# Side-chain replacements in a minibinder against a cyanobacterial PAS domain

A single arginine stands out among the largely uncharged strand residues of this site, which belongs to a PAS domain-containing protein from Cyanophyceae. The binder is an 82-residue minibinder that faces the site mainly with its second strand and first helix. All structures and effects of sequence changes are inferred from computational predictions rather than measured.

Target sequence: MIINYLNQTISQANATGIVVVDNNRKMVSLNRKFIEMWGLPSQIVSEQDEKLALEFACSQVKNPNIFIKEIQEIYIYMELEIYDIIKLKDGRLFKRTSQPQYLKEKIVGRIWTFREINQWSIEPELDFIKNKMFLFPSLG

Starting binder sequence: NIEIVFEHKNPYIEERTTFTDPTDGEEPTEEELELAIAAARTTLVQLSRGSPDQIEEQENDDGSISYIINDGDNQYTATVYQ

Structure prediction before any mutation:
């Protein structure tokens, strides 16, 4: 075991949850990891309604008002990019990123990614978010 | 279906994430493929924390196309399979 530690690559399948939402708030594509991370019921997935998925997610986050407000700002400022950390009621921490999806220079939707992080990753992630906003102030 | 496989590799880790865009028929339309490529490139930038200017494109032997960002020891790849 220990001898193999230095020569061993750690492998992980489906590390990131991904969902693509179109301009009509329809979840047009998503992967299994996204469903699993949020525990989305099959009914919500099949309806493809971002509003229903968001309401279900809000029941799981510690600060739902902040969580919703940040998403509402995107429907005003569609070019906005999001880099934040979501704290869930059950103690999990998600790194959330979001960018508009462009096709031929037009915004046709939005891509969201989620990755679970541990408590010791909070400080490095906050440092990244702070530095990105400083270097790219248009990101907010 | 259009499958997109995202990979992140360095000397210590190898991670992958799969993502599938549905198509109406067996063959993807030009628009369906363009949307999948846009999603692949955007997600690659998100996962790598890089920029679109860093993306290198490579056509693979099986006809799939890989979009690659190298950042030191880290390689981030999005491969689009139609």
């Amino acid at each position: 075991m220990i001898i193999n530690y230095l020569n061993q690559t750690i492998s992980q399948a489906n590390a990131t949850g991904i969902v693509v939402v179109d301009n009509n708030r329809k979840m047009v594509s998503l992967n299994r990891k996204f469903i699993e991370m949020w525990g989305l019921p099959s009914q919500i997935v099949s309806e493809q309604d971002e509003k229903l998925a968001l309401e279900f997610a809000c029941s799981q986050v510690k600060n739902p008002n902040i969580f919703i407000k940040e998403i509402q700002e995107i429907y005003i400022y569609m070019e906005l990019e999001i880099y934040d950390i979501i704290k869930l009621k059950d103690g999990r921490l998600f790194k959330r990123t979001s960018q508009p999806q462009y096709l031929k220079e037009k915004i046709v939707g939005r891509i969201w990614t989620f990755r679970e992080i541990n408590q010791w990753s909070i400080e490095p992630e906050l440092d990244f978010i702070k530095n990105k906003m400083f270097l790219f102030p248009s990101l907010g | 279906n259009i499958e997109i496989v995202f990979e992140h590799k360095n000397p210590y880790i190898e991670e992958r994430t799969t993502f599938t865009d549905p198509t109406d028929g067996e063959e993807p339309t030009e628009e369906e493929l363009e949307l999948a490529i846009a999603a692949a490139r955007t997600t690659l930038v998100q996962l790598s924390r890089g920029s679109p200017d860093q993306i290198e494109e490579q056509e693979n032997d099986d006809g799939s196309i890989s979009y690659i960002i190298n950042d030191g020891d880290n390689q981030y790849t999005a491969t689009v399979y139609q």

Each mutant is built from, and compared with, the parent sequence, meaning the best design up to that point.

## 1. Arg16 to Lys

With the parent sequence as the baseline, Arg16 to Lys sharply lowers predicted affinity. Arg16, on the second strand, pairs its backbone with those of target Gln12, Asn14 and Ala15. Lysine keeps the charge, yet the mutant cannot be placed reliably, which these backbone contacts do not explain.

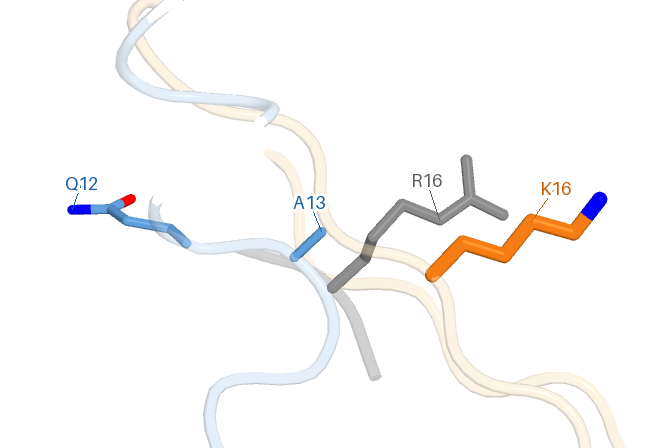
Arg16 to Lys, with the old side chain gray, the new one orange, and target Gln12 and Ala13 blue. Dashes in these pictures mark polar contacts in a single prediction; some don't hold up in repeat predictions, and the text doesn't count them.

## 2. Glu14 to Leu

Glu14 to Leu greatly weakens modelled binding. Glu14, also on the second strand, forms backbone hydrogen bonds with target Ile10 and Gln12. No dependable complex emerges with leucine, perhaps because this pairing needs a polar side chain alongside it.

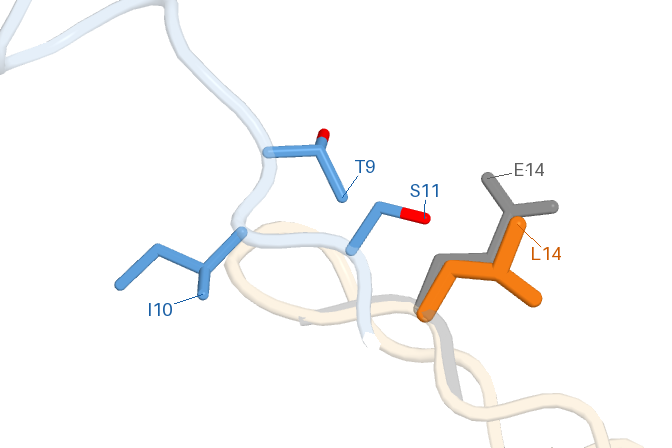
Glu14 to Leu, overlaid on the parent pose beside target Thr9, Ile10 and Ser11.

## 3. Arg16 to His

For Arg16 to His, predicted binding is far down. The backbone pairing with target Gln12, Asn14 and Ala15 gives way to an uncertain arrangement. Since lysine fares similarly, arginine's reach or guanidinium group may matter.

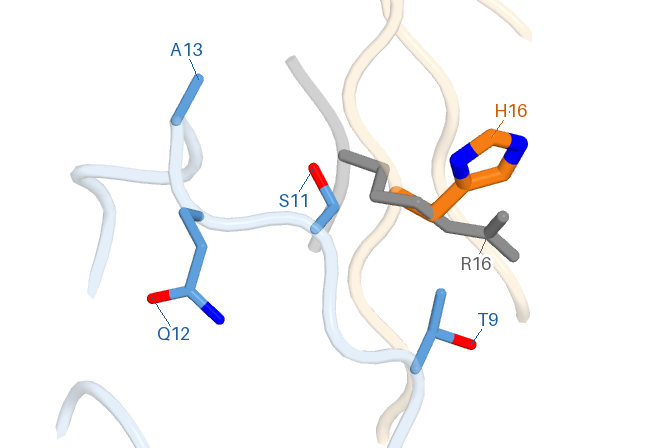
Arg16 to His near target Thr9, Ser11, Gln12 and Ala13.

## 4. Gln46 to Asn

Consider Gln46 to Asn: computed affinity is greatly lowered. From the first helix, Gln46 hydrogen-bonds to target Thr97 and rests against Gln99. The mutant has no settled position, possibly because its amide, one methylene closer to the backbone, falls short.

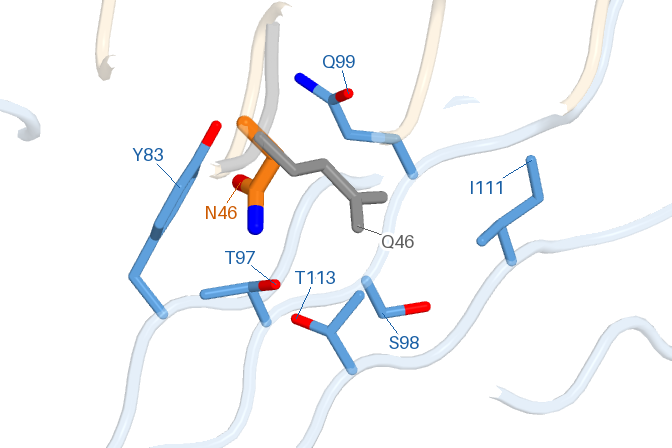
Gln46 to Asn, overlaid on the parent pose beside target Thr97, Gln99, Ile111 and Thr113.

## 5. Thr18 to Glu

After Thr18 to Glu, predicted affinity is much higher. This second-strand residue keeps its backbone hydrogen bond to target Asn31 and loses the one to Asn14. Binder Glu14, Glu34 and Gln46 gain packing against target Thr9, Leu103 and Thr97, respectively, while Glu34 loses its salt bridge to target Lys104 and binder Leu47 leaves target Thr16. The glutamate adds no contact of its own, so the benefit may be indirect. The replacement is carried forward.

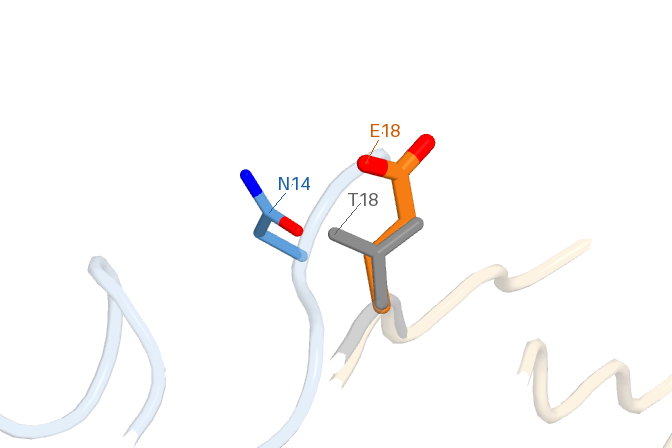
Thr18 to Glu beside target Asn14.

## 6. Phe19 to Asn

For the binder carrying Phe19 to Asn, modelled association is strongly disfavored. Phe19 extends from the second strand over target Ile18, Val20, Ser29 and Leu30. A small polar amide probably covers this mostly hydrophobic patch poorly, and no reliable binding mode is found.

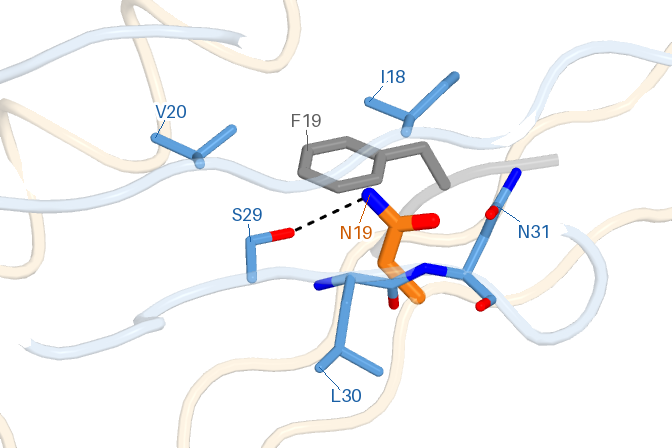
Phe19 to Asn near target Ile18, Val20, Ser29 and Leu30.

## 7. Glu14 to Leu

Against the parent sequence that now contains Glu18, Glu14 to Leu again sharply lowers predicted affinity. Here Glu14 touches target Thr9 besides pairing with Ile10 and Gln12. Leucine leaves the placement uncertain in both backgrounds.

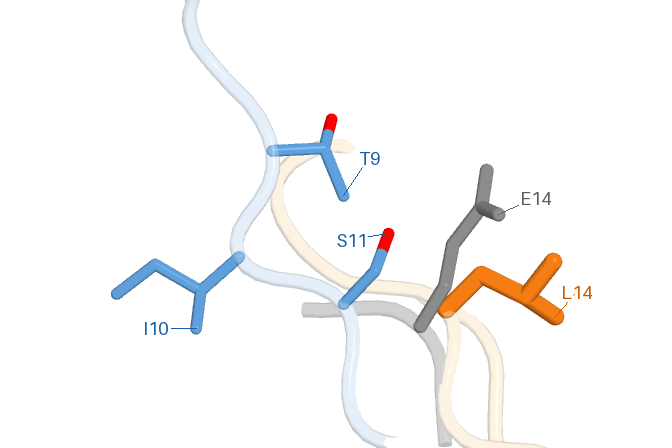
Glu14 to Leu, overlaid on the parent pose near target Thr9, Ile10 and Ser11.

## 8. Glu15 to Leu

Glu15 to Leu severely weakens computed binding. Glu15, on the second strand, lies against target Ala15 and forms a salt bridge with target Arg115. Leucine cannot pair with that charge, a likely reason why the mutant finds no clear position.

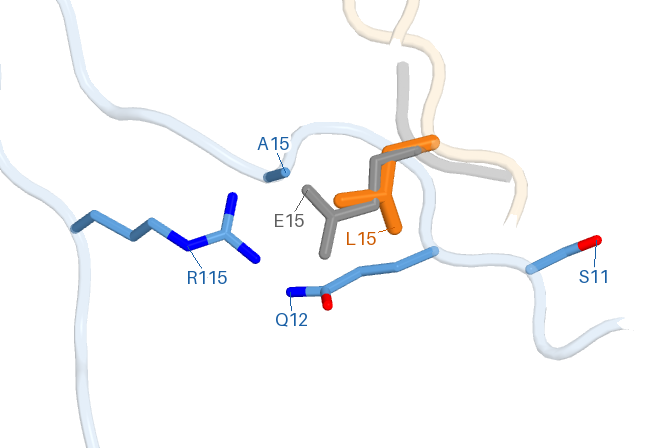
Glu15 to Leu, overlaid on the parent pose beside target Ala15 and Arg115.

## 9. Glu15 to Ser

For Glu15 to Ser, expected binding is far down. The binder sits differently, with serine touching target Val28 and hydrogen-bonding to its backbone in place of the contacts with Ala15 and Arg115. Polarity alone apparently cannot substitute for the carboxylate.

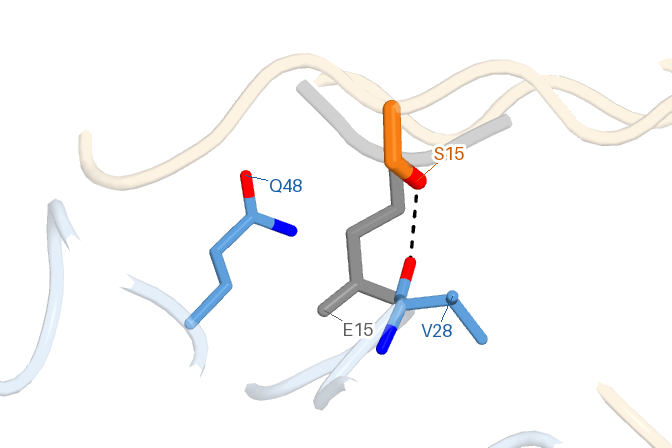
Glu15 to Ser near target Val28 and Gln48, with the parent binder overlaid on the mutant's pose.

## 10. Ala38 to Ser

Consider Ala38 to Ser: predicted affinity is raised. Ala38, on the first helix, only grazes target Tyr102. Serine hydrogen-bonds to that residue's backbone and fits against target Gln101, so its hydroxyl plausibly supplies the gain.

Binder Gln46 also gains a hydrogen bond to the backbone of target Ile111, and binder Leu47 returns to target Thr16. Binder Glu31 and Glu34 lose contact with target Leu103, as does binder Thr42 with target Gln99. This mutant becomes the parent sequence.

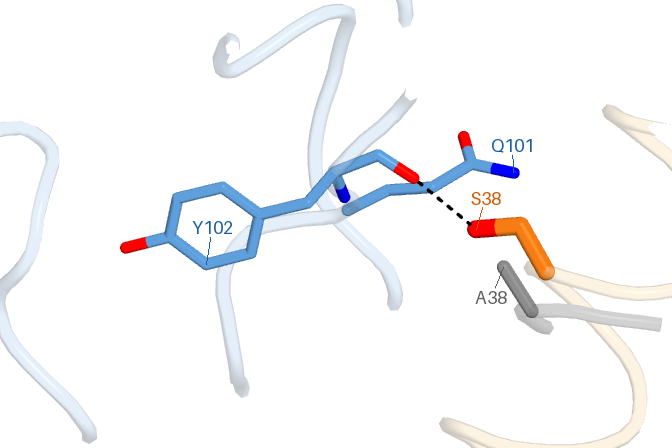
Ala38 to Ser beside target Gln101 and Tyr102.

## 11. Ile13 to Glu

After Ile13 to Glu, computed affinity is about the same. Ile13, on the second strand, merely brushes target Ile10, and glutamate makes no persistent contact, suggesting a peripheral position. Isoleucine is retained.

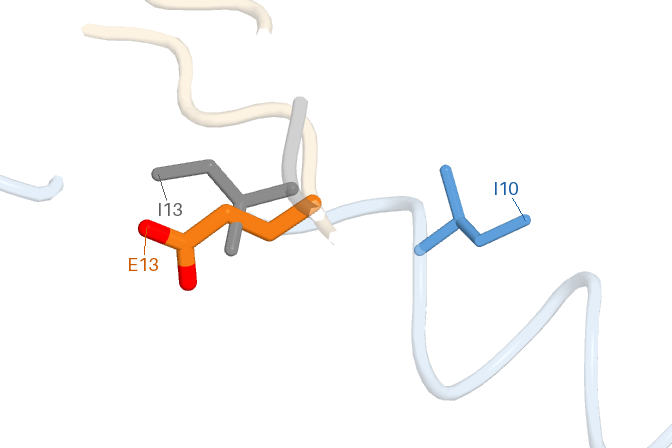
Ile13 to Glu near target Ile10.

## 12. Gln46 to Lys

With Gln46 to Lys, predicted association is strongly disfavored. Gln46 now lies against target Thr97 and Gln99 and hydrogen-bonds to Thr113 and the Ile111 backbone. Lysine, like asparagine, yields no trustworthy complex, suggesting that both the amide and its reach matter.

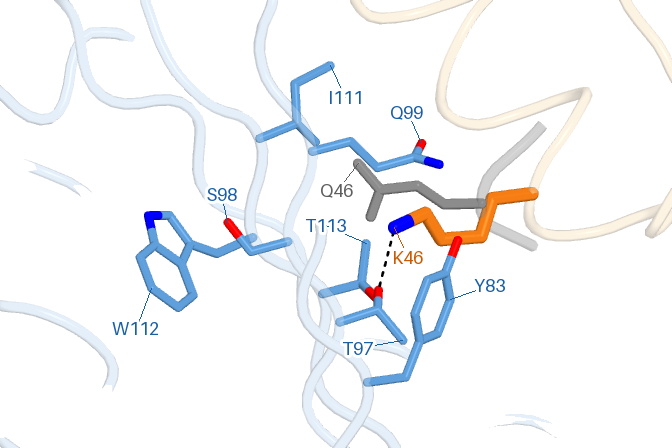
Gln46 to Lys among target Thr97, Gln99, Ile111 and Thr113.

## 13. Ile13 to Met and Glu15 to Ile

Relative to the parent sequence, Ile13 to Met with Glu15 to Ile greatly lowers modelled affinity. The light touch on target Ile10 and the salt bridge to Arg115 give way to an unresolved arrangement. Losing the charge is a plausible cause, but neither replacement is tested alone.

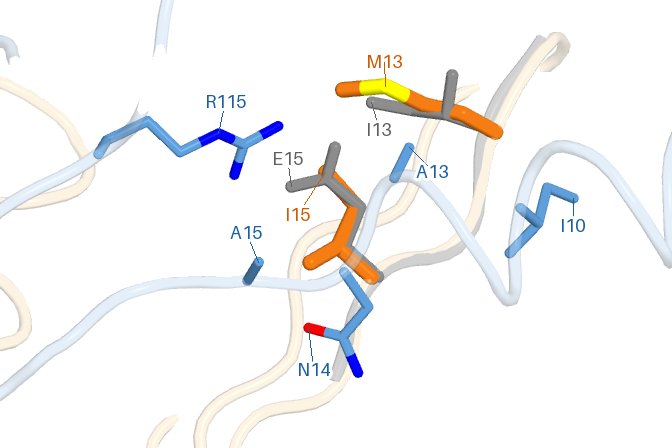
Ile13 to Met and Glu15 to Ile, overlaid on the parent pose near target Ile10, Ala15 and Arg115.

## 14. Thr17 to Tyr

Thr17 to Tyr greatly weakens predicted binding. Thr17, on the second strand, nestles against target Thr16 and Ile18, whereas tyrosine meets Ala13 and Asn14. Binder Thr43 gains contact with target Ile18, but binder Glu18 loses its backbone bond to target Asn31, and binder Gln46 its packing against target Thr97. The ring seems too bulky for threonine's place.

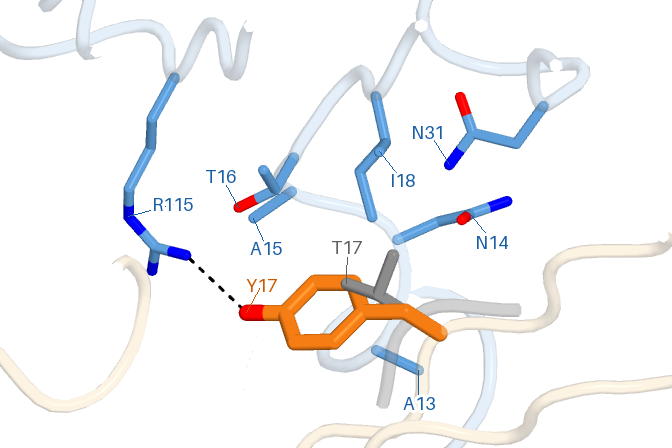
Thr17 to Tyr among target Ala13, Asn14, Thr16 and Ile18.

## 15. Glu15 to Met and Arg49 to Lys

For Glu15 to Met with Arg49 to Lys, computed binding is far down. In the parent sequence, loop residue Arg49 forms a salt bridge with target Glu125 and leans on Phe128, close to the like charge of Lys95. Lysine preserves the positive charge, while methionine cannot form the bridge to target Arg115. The mutant has no reliable placement, and the two effects cannot be separated.

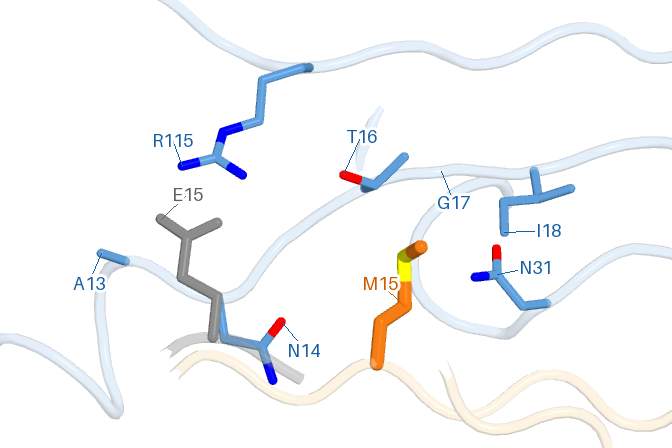
Glu15 to Met, overlaid on the parent pose near target Asn14, Thr16 and Arg115.

## 16. Phe19 to Leu and Asp21 to Met

Consider Phe19 to Leu with Asp21 to Met: predicted affinity is raised. Leucine keeps the contacts with target Ile18, Ser29 and Leu30 but not Val20. Farther along the strand, methionine gives up aspartate's hydrogen bond to target Ser29 and covers Val20. The two appear to share the hydrophobic patch, although neither can be credited alone. Both are carried forward.

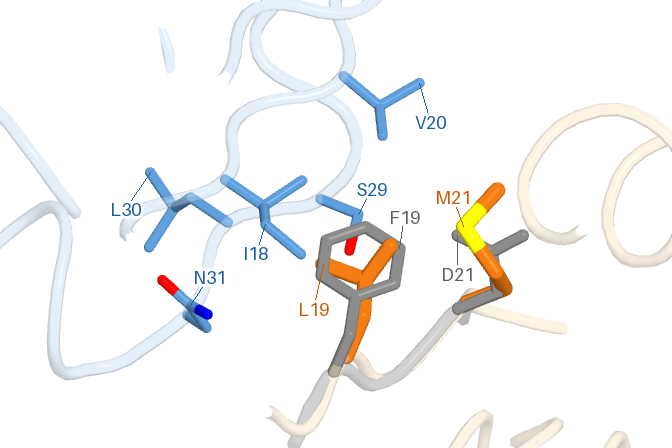
Phe19 to Leu and Asp21 to Met near target Ile18, Val20, Ser29 and Leu30.

## 17. Thr20 to Lys

After Thr20 to Lys, expected affinity is essentially unchanged. Either residue at this second-strand position bonds to target Ser29 through its own backbone, which probably explains the tolerance. Threonine stays.

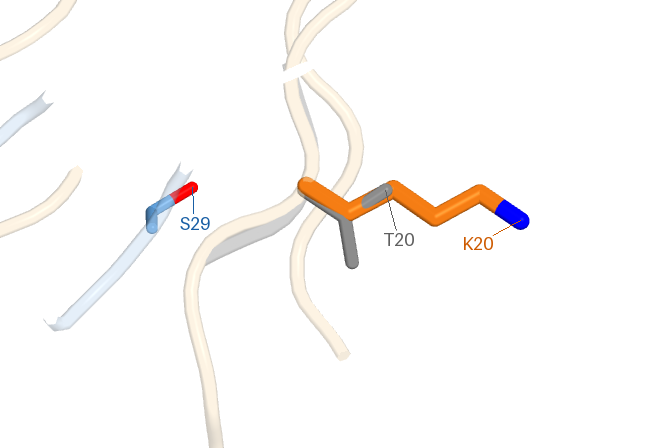
Thr20 to Lys beside target Ser29.

## 18. Glu15 to Met and Leu19 to Arg

For the binder carrying Glu15 to Met and Leu19 to Arg, modelled association is strongly disfavored. The pair removes the partner of target Arg115 and puts a charge where leucine meets target Ile18, Ser29 and Leu30. Either change could account for the absence of a well-defined complex.

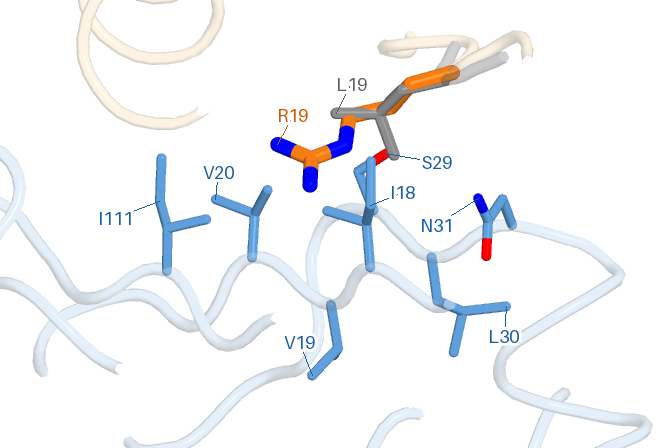
Leu19 to Arg, overlaid on the parent pose near target Ile18, Val20, Ser29 and Leu30.

## The resulting design

The best design is mutant 16, which carries Thr18 to Glu, Phe19 to Leu, Asp21 to Met and Ala38 to Ser. Its interface is modelled with confidence, and its predicted binding is far stronger than that of the starting binder.

Final binder sequence: NIEIVFEHKNPYIEERTELTMPTDGEEPTEEELELAISAARTTLVQLSRGSPDQIEEQENDDGSISYIINDGDNQYTATVYQ

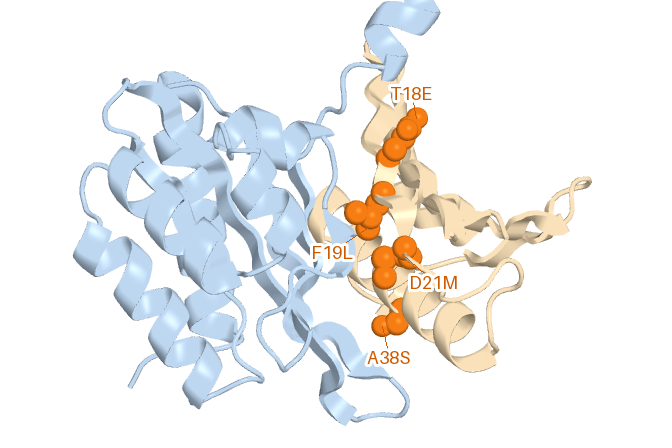
The final complex, with the target pale blue, the binder pale orange, and side chains that differ from the start as orange spheres.

## What this target wants from a binder

The predictions favor a strand whose backbone bonds to target Asn14, Ala15, Ser29 and Asn31. Along it, they prefer glutamate at position 15 opposite target Arg115, compact threonine at 17, and hydrophobic side chains at 19 and 21 over target Ile18, Val20 and Leu30. Binder Glu14, Arg16 and Glu18 are also preferred, for less evident reasons, while positions 13 and 20 tolerate the single replacements tried.

On the helix, the predictions favor serine at 38, bonding to the backbone of target Tyr102, and glutamine at 46, reaching target Ile111 and Thr113. They argue against leucine at 14, an uncharged residue at 15, lysine or histidine at 16, a bulky ring at 17, a polar side chain at 19, and asparagine or lysine at 46.